# Designing a nanobody against PBS lyase, one mutation at a time

The target is PBS lyase, a bacterial protein: MGLILFPAYRESEKPRCPFCGQPFGRPPEIKPKYEGDFYKWVCPCGAVGAYDTTGHNLGDALMEAIAFAYDDDWEKALAMEADKDYEIKYLDSYHAGDHRVLGGKTYKSGLGAFVFVKLKNLKFLH

The binder is a nanobody, numbered sequentially from its first residue, and its starting sequence is: QVQLQESGGGLVQAGGSLRLSCAASGNTFSNDVMGWYRQAPGKEREFVAAILSNGRALYADSVKGRFTISRDNAKNTVYLQMNSLKPEDTAVYYCASILKGYWGQGTQVTVSS

Backbone model:
Amino acid sequence: MGLILFPAYRESEKPRCPFCGQPFGRPPEIKPKYEGDFYKWVCPCGAVGAYDTTGHNLGDALMEAIAFAYDDDWEKALAMEADKDYEIKYLDSYHAGDHRVLGGKTYKSGLGAFVFVKLKNLKFLH
Amino acid sequence: QVQLQESGGGLVQAGGSLRLSCAASGNTFSNDVMGWYRQAPGKEREFVAAILSNGRALYADSVKGRFTISRDNAKNTVYLQMNSLKPEDTAVYYCASILKGYWGQGTQVTVSS
């Protein structure tokens, strides 16, 4: 019997930023010491990603990502509006063990998720 | 859909305290960020306080140390304890379900000197 790929990984892909398609690395086991509960990083395209290990707290992860995009100025972040000031995209069904996004007909629980926020950079309005 | 009902506003002397309540109905808010905003006459609505689903509280600098936000998920209720009130705290206070974009009708807080 040779090596057999399990069905759960047959339709999986490397995770990529949903704004620019650039792959990103495995989230660290230990979050860096910046503010908040969620691992966050800046994609080269300028989007901020936030990782929710359980996929059940994406609302809180989103708020942290917005605040991170505004240099942790929470007062400013909480004054901003989706679609006006920033755009939101999600990446769900993340299997942390393999660092892959499961696709197709996958319905497994316990998968993580990401939220990405990109500022619209509307400072040109007069 | 979430419906938000504020209560607890009123007239109070400077240095006094008030506790605002915001009851949610029609849905739960257990995975939402709940907040309080305020708007004084002639001013834009401003952020006051927010509380994440995990209980982390966030405050505007102007109220930090004087106001405390809390939530009771079993009652779908959010509270704003306002202490050491100042005349500049006079405003209509709005409860918000921030991520879902729902707002209450507001409750008037008036702080007399």

The structures and the binding effects described here all come from computation; none has been measured at the bench.

## 1. N31T

The first mutation falls in CDR1 of the nanobody, where N31 becomes threonine. The model cannot yet place the starting nanobody reliably on the target, so no contacts can be assigned to N31.

This design performs about the same as the baseline in silico, and the starting sequence remains the baseline. T31 has no dependable placement either. Asparagine and threonine are both small, polar and uncharged, so the swap is chemically mild, which may be why little changes.

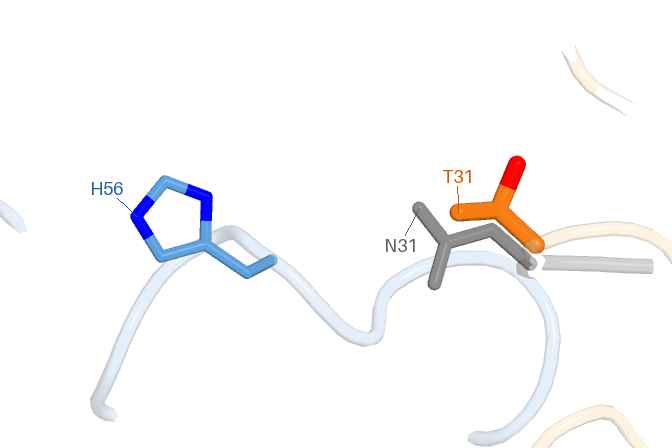
Close-up of N31T, with the old side chain in gray, the new one in orange and the target's H56 in blue. In every panel, a dashed line is a polar contact in that particular model; the text counts only contacts that most of the models share.

## 2. L52N and L58V

Two leucines in CDR2 change together. L52N replaces a nonpolar side chain with a polar one, while L58V keeps the nonpolar character but shortens the side chain. The baseline still has no trustworthy pose, so what either leucine touches is unknown.

The pair is expected to reduce affinity, and the baseline stays as it was. The new pose is no more reliable than the old. Losing nonpolar surface is a plausible cause, but the two mutations came together and the blame cannot be divided between them.

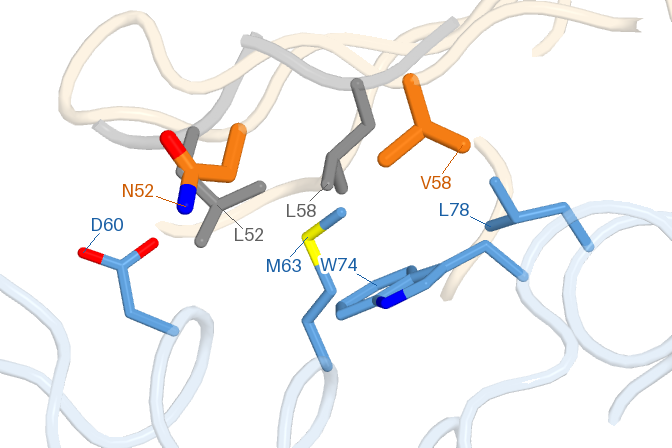
Close-up of L58V and L52N, with the target's D60, M63, W74 and L78.

## 3. L52V and S53R

Position 52 changes again, this time to valine, which is nonpolar like leucine but smaller. Its neighbor S53 becomes arginine, trading a small polar side chain for a long, positively charged one. As before, the baseline offers no contacts that can be read with confidence.

This design underperforms the baseline in silico and is set aside. Its own pose is also uncertain, so the contacts cannot explain the result. The shorter residue 52, the bulky charge at 53, or both could be responsible.

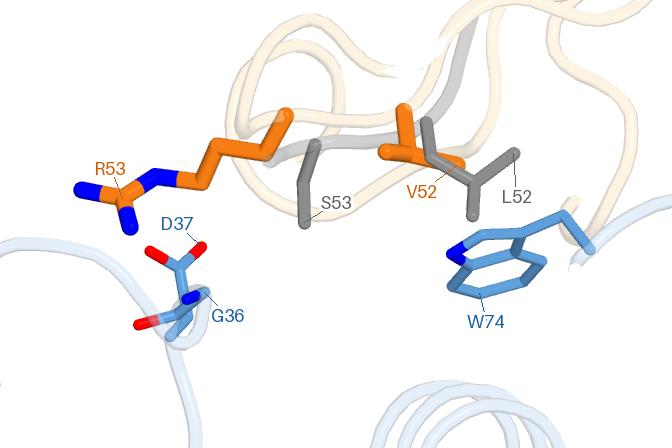
Close-up of S53R and L52V, with the old binder laid onto the new pose and the target's G36, D37 and W74.

## 4. L52R and L58A

Here L52 becomes arginine, and L58 is cut back to alanine, which leaves very little side chain. Both residues sit in CDR2, and their contacts in the baseline remain unresolved.

The modelled interface deteriorates, so the starting sequence is kept once more. With no reliable pose, only a tentative reading is possible: both mutations remove nonpolar bulk from CDR2, which may be what hurts. Their separate effects are unknown.

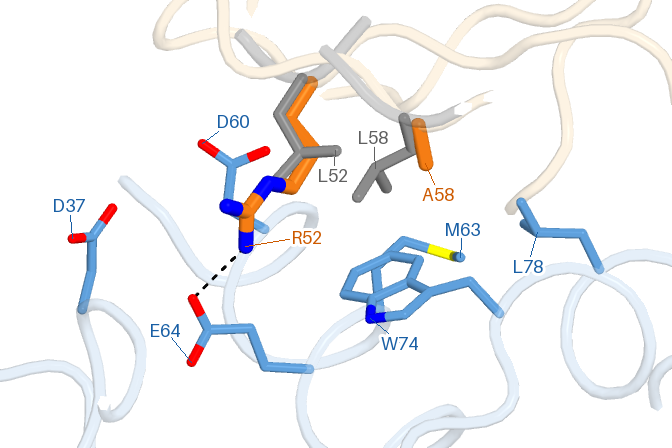
Close-up of L52R and L58A, with the target's D37, D60, M63, E64, W74 and L78.

## 5. I98V

Attention moves to CDR3, where I98 becomes valine. This is a conservative mutation that trims the side chain slightly and keeps it nonpolar. What I98 touches in the baseline is again unclear.

The design is expected to enhance affinity, and it becomes the new baseline, carrying V98 forward. The nanobody's placement can now be read, yet V98 itself makes no lasting contact with the target. The benefit is therefore not explained by direct contacts; an indirect effect on the shape of CDR3 is possible but unproven.

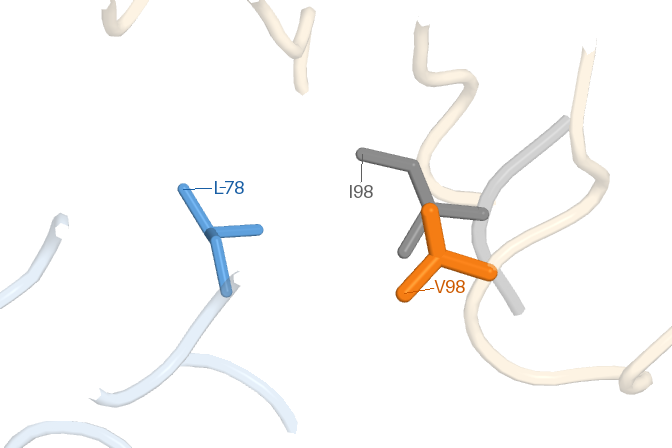
Close-up of I98V, with the target's L78.

## 6. Y59R

Y59 lies at the end of CDR2. Replacing it with arginine swaps a large aromatic side chain for a long, positively charged one. In the baseline, Y59 has no lasting contact with the target.

The predicted result is essentially unchanged, so Y59 stays. R59 finds no stable partner on the target either. A side chain that appears to sit away from the interface has little chance to help or harm it directly, which fits this outcome.

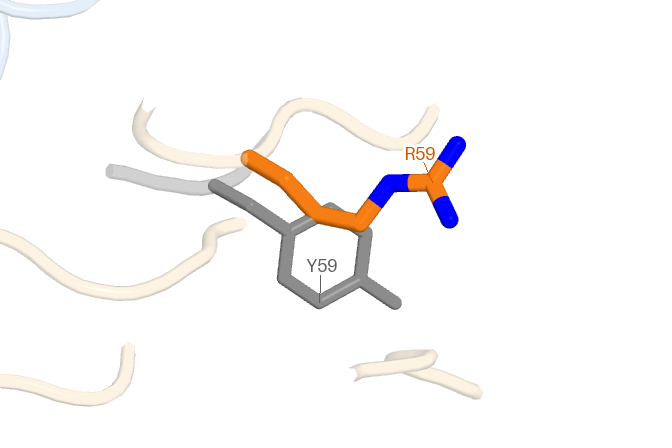
Close-up of Y59R, where no target residue is close enough to be drawn.

## 7. L58H

L58 changes on its own this time, to histidine, which is aromatic and more polar than leucine. In the baseline, L58 rests against W74 and L78, two nonpolar residues in helical parts of the target.

The modelled interface improves by a wide margin, and H58 joins the baseline. H58 keeps its packing against W74 but not against L78. Elsewhere, the binder's R56 gains a salt bridge with the target's D37, while its R45 loses one with E81. Histidine's aromatic ring may suit the aromatic W74, although the new salt bridge could also contribute.

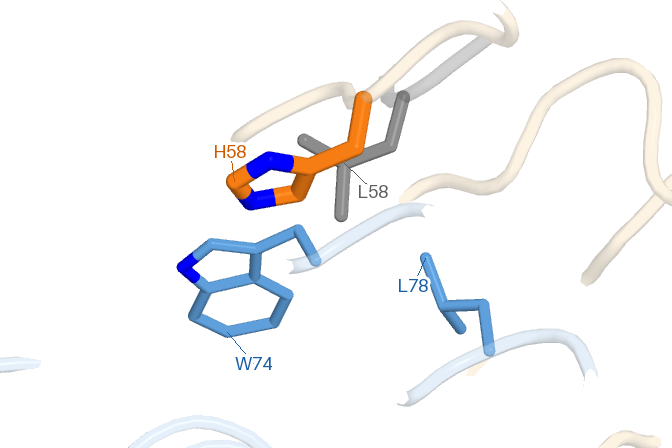
Close-up of L58H, with the target's W74 and L78.

## 8. S53A and R56K

Two more CDR2 residues change together. S53 makes two kinds of hydrogen bond to the target's D60, one from its backbone and one from its side chain; alanine can keep only the first. R56 forms salt bridges with D37 and E64, and lysine preserves its positive charge.

This design outperforms the baseline in silico and replaces it, so A53 and K56 are carried forward. A53 does retain the backbone hydrogen bond to D60, but K56 has no lasting contact. On paper the interface has lost polar contacts, so the contacts do not account for the gain, and it cannot be assigned to either mutation.

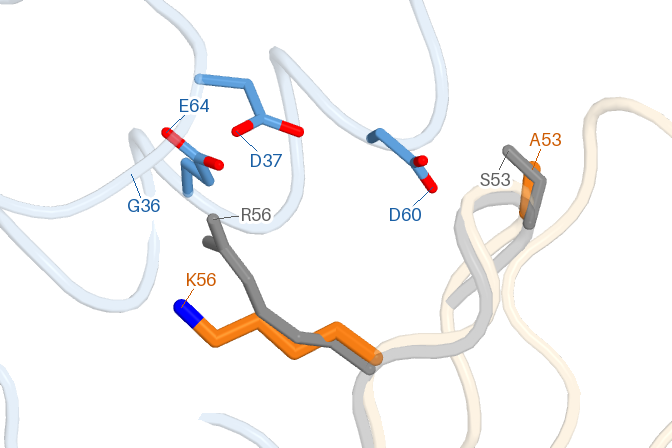
Close-up of R56K and S53A, with the target's G36, D37, D60 and E64.

## 9. N31I

Back in CDR1, N31 becomes isoleucine, exchanging a polar side chain for a nonpolar one. In the baseline, N31 only grazes the target at H56 and G59.

Predicted affinity stays about level, and the baseline keeps N31. I31 loses even those light touches, while the neighboring D32 now packs against G59. Because N31 contributed so little contact, its loss would be expected to cost little.

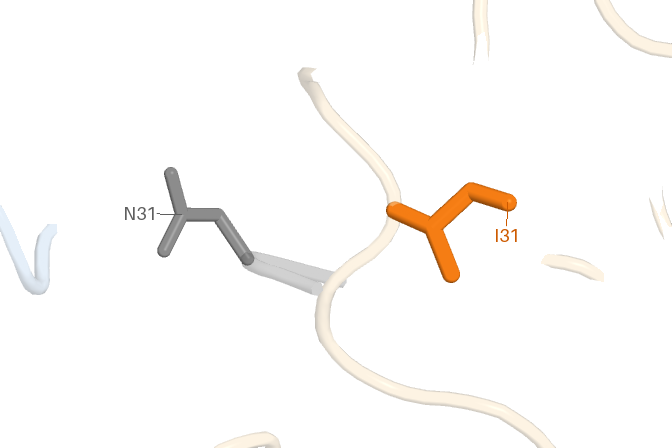
Close-up of N31I, with the old binder laid onto the new pose and no target residue close enough to be drawn.

## 10. V33F

V33, also in CDR1, nestles against M63 on a target helix. The mutation to phenylalanine keeps the position nonpolar but adds a bulky aromatic ring.

The design is expected to reduce affinity severely, and V33 is retained. F33 still packs against M63 and even reaches L78, so a count of partners would mislead here. The likely problem is size: the larger side chain may not fit without disturbing its surroundings.

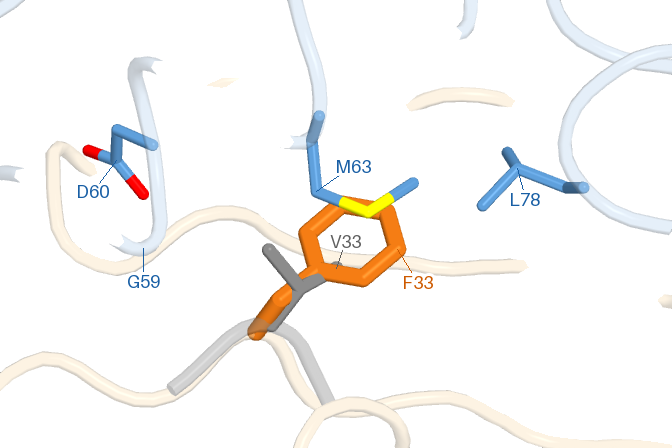
Close-up of V33F, with the target's G59, D60, M63 and L78.

## 11. L99R

In CDR3, L99 packs against G59, L62 and M63, a largely nonpolar stretch of the target. Arginine would bring length and a positive charge to this spot.

The modelled interface deteriorates sharply, and the baseline is unchanged. R99 keeps only the contact with L62. A charged group is poorly matched to nonpolar neighbors, which probably accounts for much of the loss.

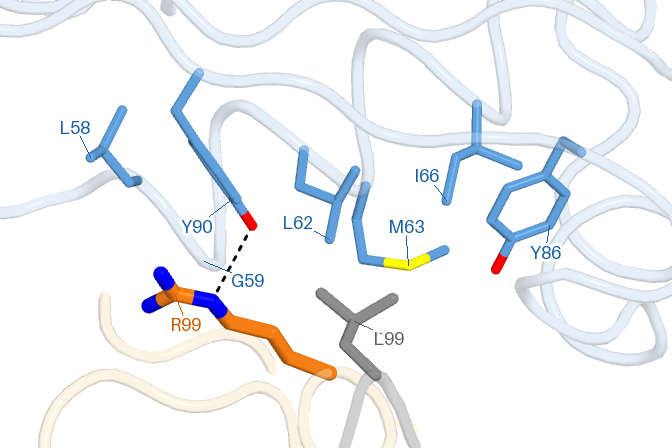
Close-up of L99R, with the target's L58, G59, L62, M63, I66, Y86 and Y90.

## 12. L52K

L52 now has contacts that can be read: it packs against D60 and W74. Lysine is long and positively charged, and several acidic target residues lie nearby.

Even so, this design underperforms the baseline in silico, and L52 stays. K52 does form salt bridges with D37 and E64 and still packs against D60, but it gives up W74. The new charge pairs apparently do not repay the loss of a nonpolar side chain here.

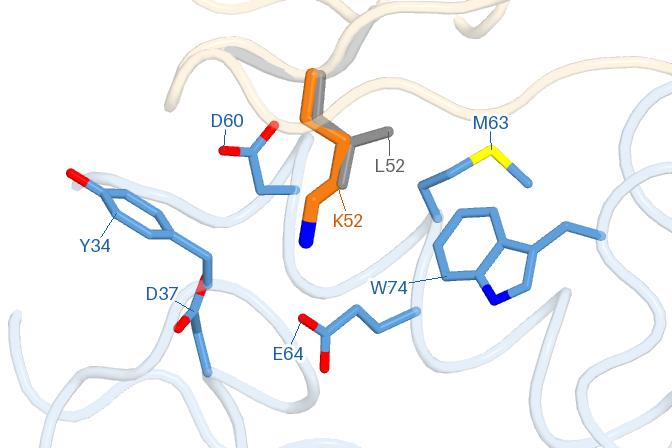
Close-up of L52K, with the target's Y34, D37, D60, M63, E64 and W74.

## 13. L52R

The same leucine, with the same contacts to D60 and W74, is now replaced by arginine, which is also positively charged but has a broader head group.

Predicted affinity falls heavily, and the mutation is not kept. R52 forms salt bridges with D60 and E64 and packs against E64 and W74. Meanwhile, A53 and N54 of the binder both lose their backbone hydrogen bonds to D60. That disruption next door may outweigh what the charge gains.

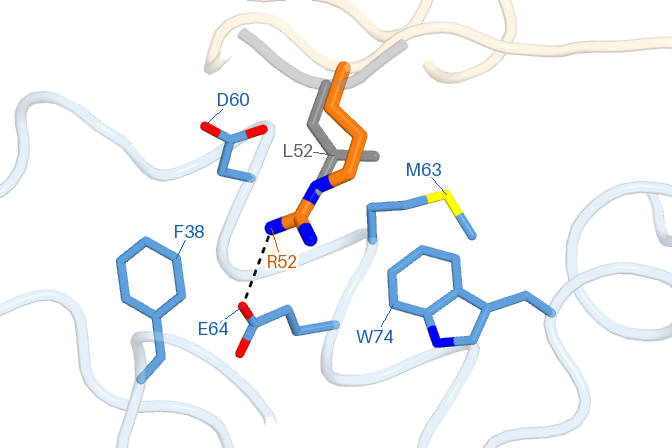
Close-up of L52R, with the target's F38, D60, M63, E64 and W74.

## 14. A53H and N54Y

Two adjacent CDR2 residues grow larger and aromatic. A53 contributes a backbone hydrogen bond to D60. N54 contributes one as well, along with a hydrogen bond to D37.

The pair is expected to reduce affinity, leaving the baseline in place. Both backbone hydrogen bonds to D60 survive, and Y54 also packs against D60 and hydrogen-bonds to E64. However, the bond to D37 is gone, and the binder's L99 no longer packs against M63. The added bulk may shift the fit, though neither mutation can be singled out.

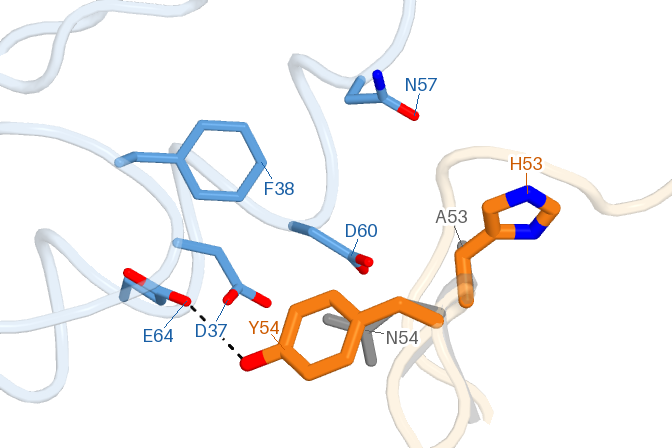
Close-up of N54Y and A53H, with the target's D37, F38, N57, D60 and E64.

## 15. L99P

L99, with its packing against G59, L62 and M63, is tested again. Proline is nonpolar too, but it is smaller and more rigid.

The design comes out roughly even with the baseline, which does not change. P99 keeps L62, adds I66, and loses G59 and M63; elsewhere, the binder's F47 gains packing against the target's A79. Remaining nonpolar probably lets residue 99 still suit this surface.

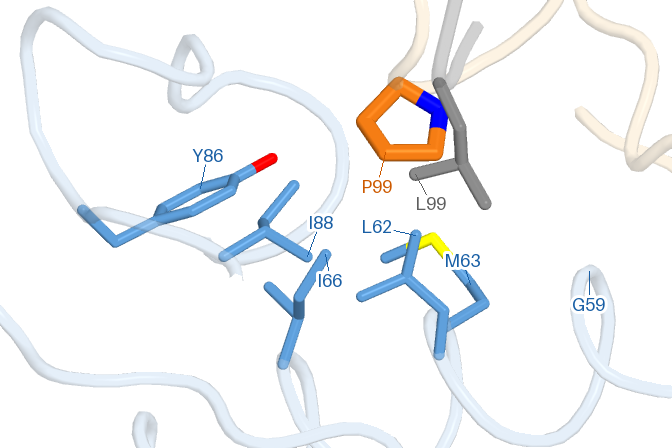
Close-up of L99P, with the target's G59, L62, M63, I66, Y86 and I88.

## 16. N31S

N31, with its light touches on H56 and G59, becomes serine, which is smaller but still polar.

No meaningful change in affinity is predicted, and N31 remains. S31 makes no lasting contact with the target. As the original contacts were faint, little seems to have been at stake.

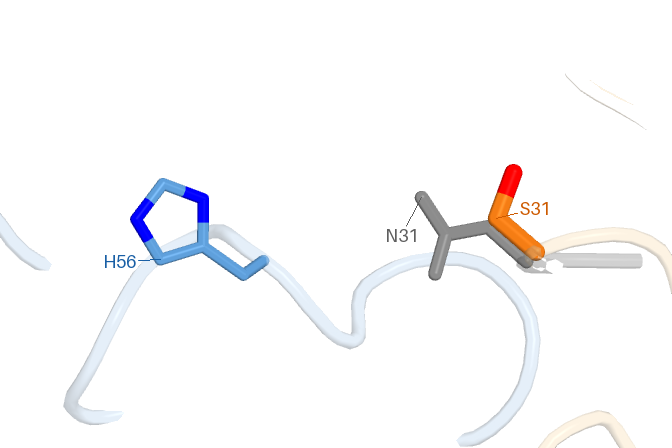
Close-up of N31S, with the target's H56.

## 17. V33N

V33, which packs against M63, is replaced by asparagine. The two side chains are similar in size, but asparagine is polar.

The modelled interface deteriorates markedly, and V33 stays in the baseline. N33 still packs against M63 and gains a hydrogen bond to the backbone of G59. Around it, the binder's L52 shifts its packing from D60 to M63, and N54 now packs against D60. Placing a polar group beside nonpolar M63 is a likely cost that the new hydrogen bond does not cover.

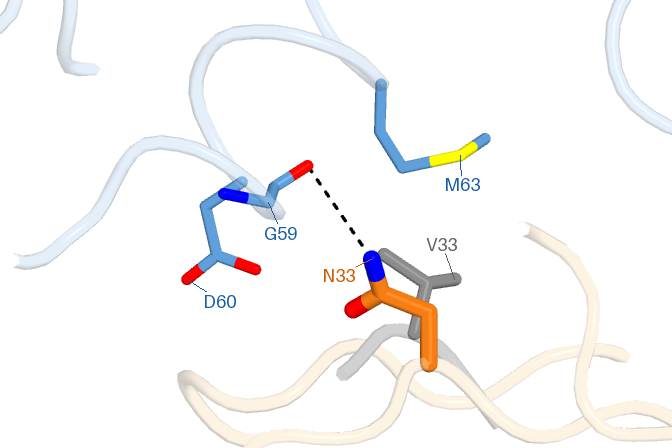
Close-up of V33N, with the target's G59, D60 and M63.

## The best design

The best design overall is the one from trial 8, which carries I98V, L58H, S53A and R56K. It is predicted to bind far better than the starting nanobody, and its modelled interface is confident. Its sequence is: QVQLQESGGGLVQAGGSLRLSCAASGNTFSNDVMGWYRQAPGKEREFVAAILANGKAHYADSVKGRFTISRDNAKNTVYLQMNSLKPEDTAVYYCASVLKGYWGQGTQVTVSS

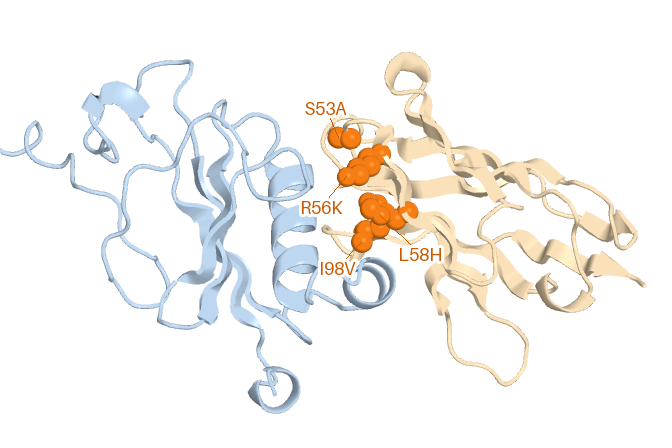
The whole final complex, with the target in pale blue, the binder in pale orange and the side chains that differ from the start as orange spheres.

## What this target wants from a binder

The predictions favor a binder that covers the nonpolar surface of the target's helices while hydrogen-bonding to the acidic residues at its edge. In the final model, V33 packs against M63, L99 against G59, L62 and M63, and H58 against W74 and L78. L52 packs against D60 and W74, A50 against L78, and F47 against E75 and L78.

Position 33 appears to need a compact, nonpolar side chain: both the bulkier phenylalanine and the polar asparagine are predicted to be very costly. Position 99 also favors nonpolar character, since proline roughly matches leucine while arginine does badly. At position 52 leucine is the best choice tried. Lysine and arginine each underperform alone despite forming salt bridges, whereas asparagine and valine were tested only alongside other mutations.

Histidine is strongly favored over leucine at position 58. Valine and alanine there belonged to weaker pairs, so their own effects remain uncertain.

Polar contacts frame this packing. The backbones of A53 and N54 hydrogen-bond to D60, N54 also bonds to D37, and the side chain of Y37 bonds to the backbone of L78. D61 is a mixed case: its backbone bonds to E75, but its negative charge sits close to that residue's matching charge. Enlarging 53 and 54 together is predicted to hurt, while S53A with R56K helps for reasons the contacts do not reveal.

Position 31 looks tolerant, as threonine, isoleucine and serine all leave the prediction about level. The main thing to avoid is adding charge or bulk at the packed positions merely to gain a contact: in these models, several designs gain new contacts and still lose predicted affinity.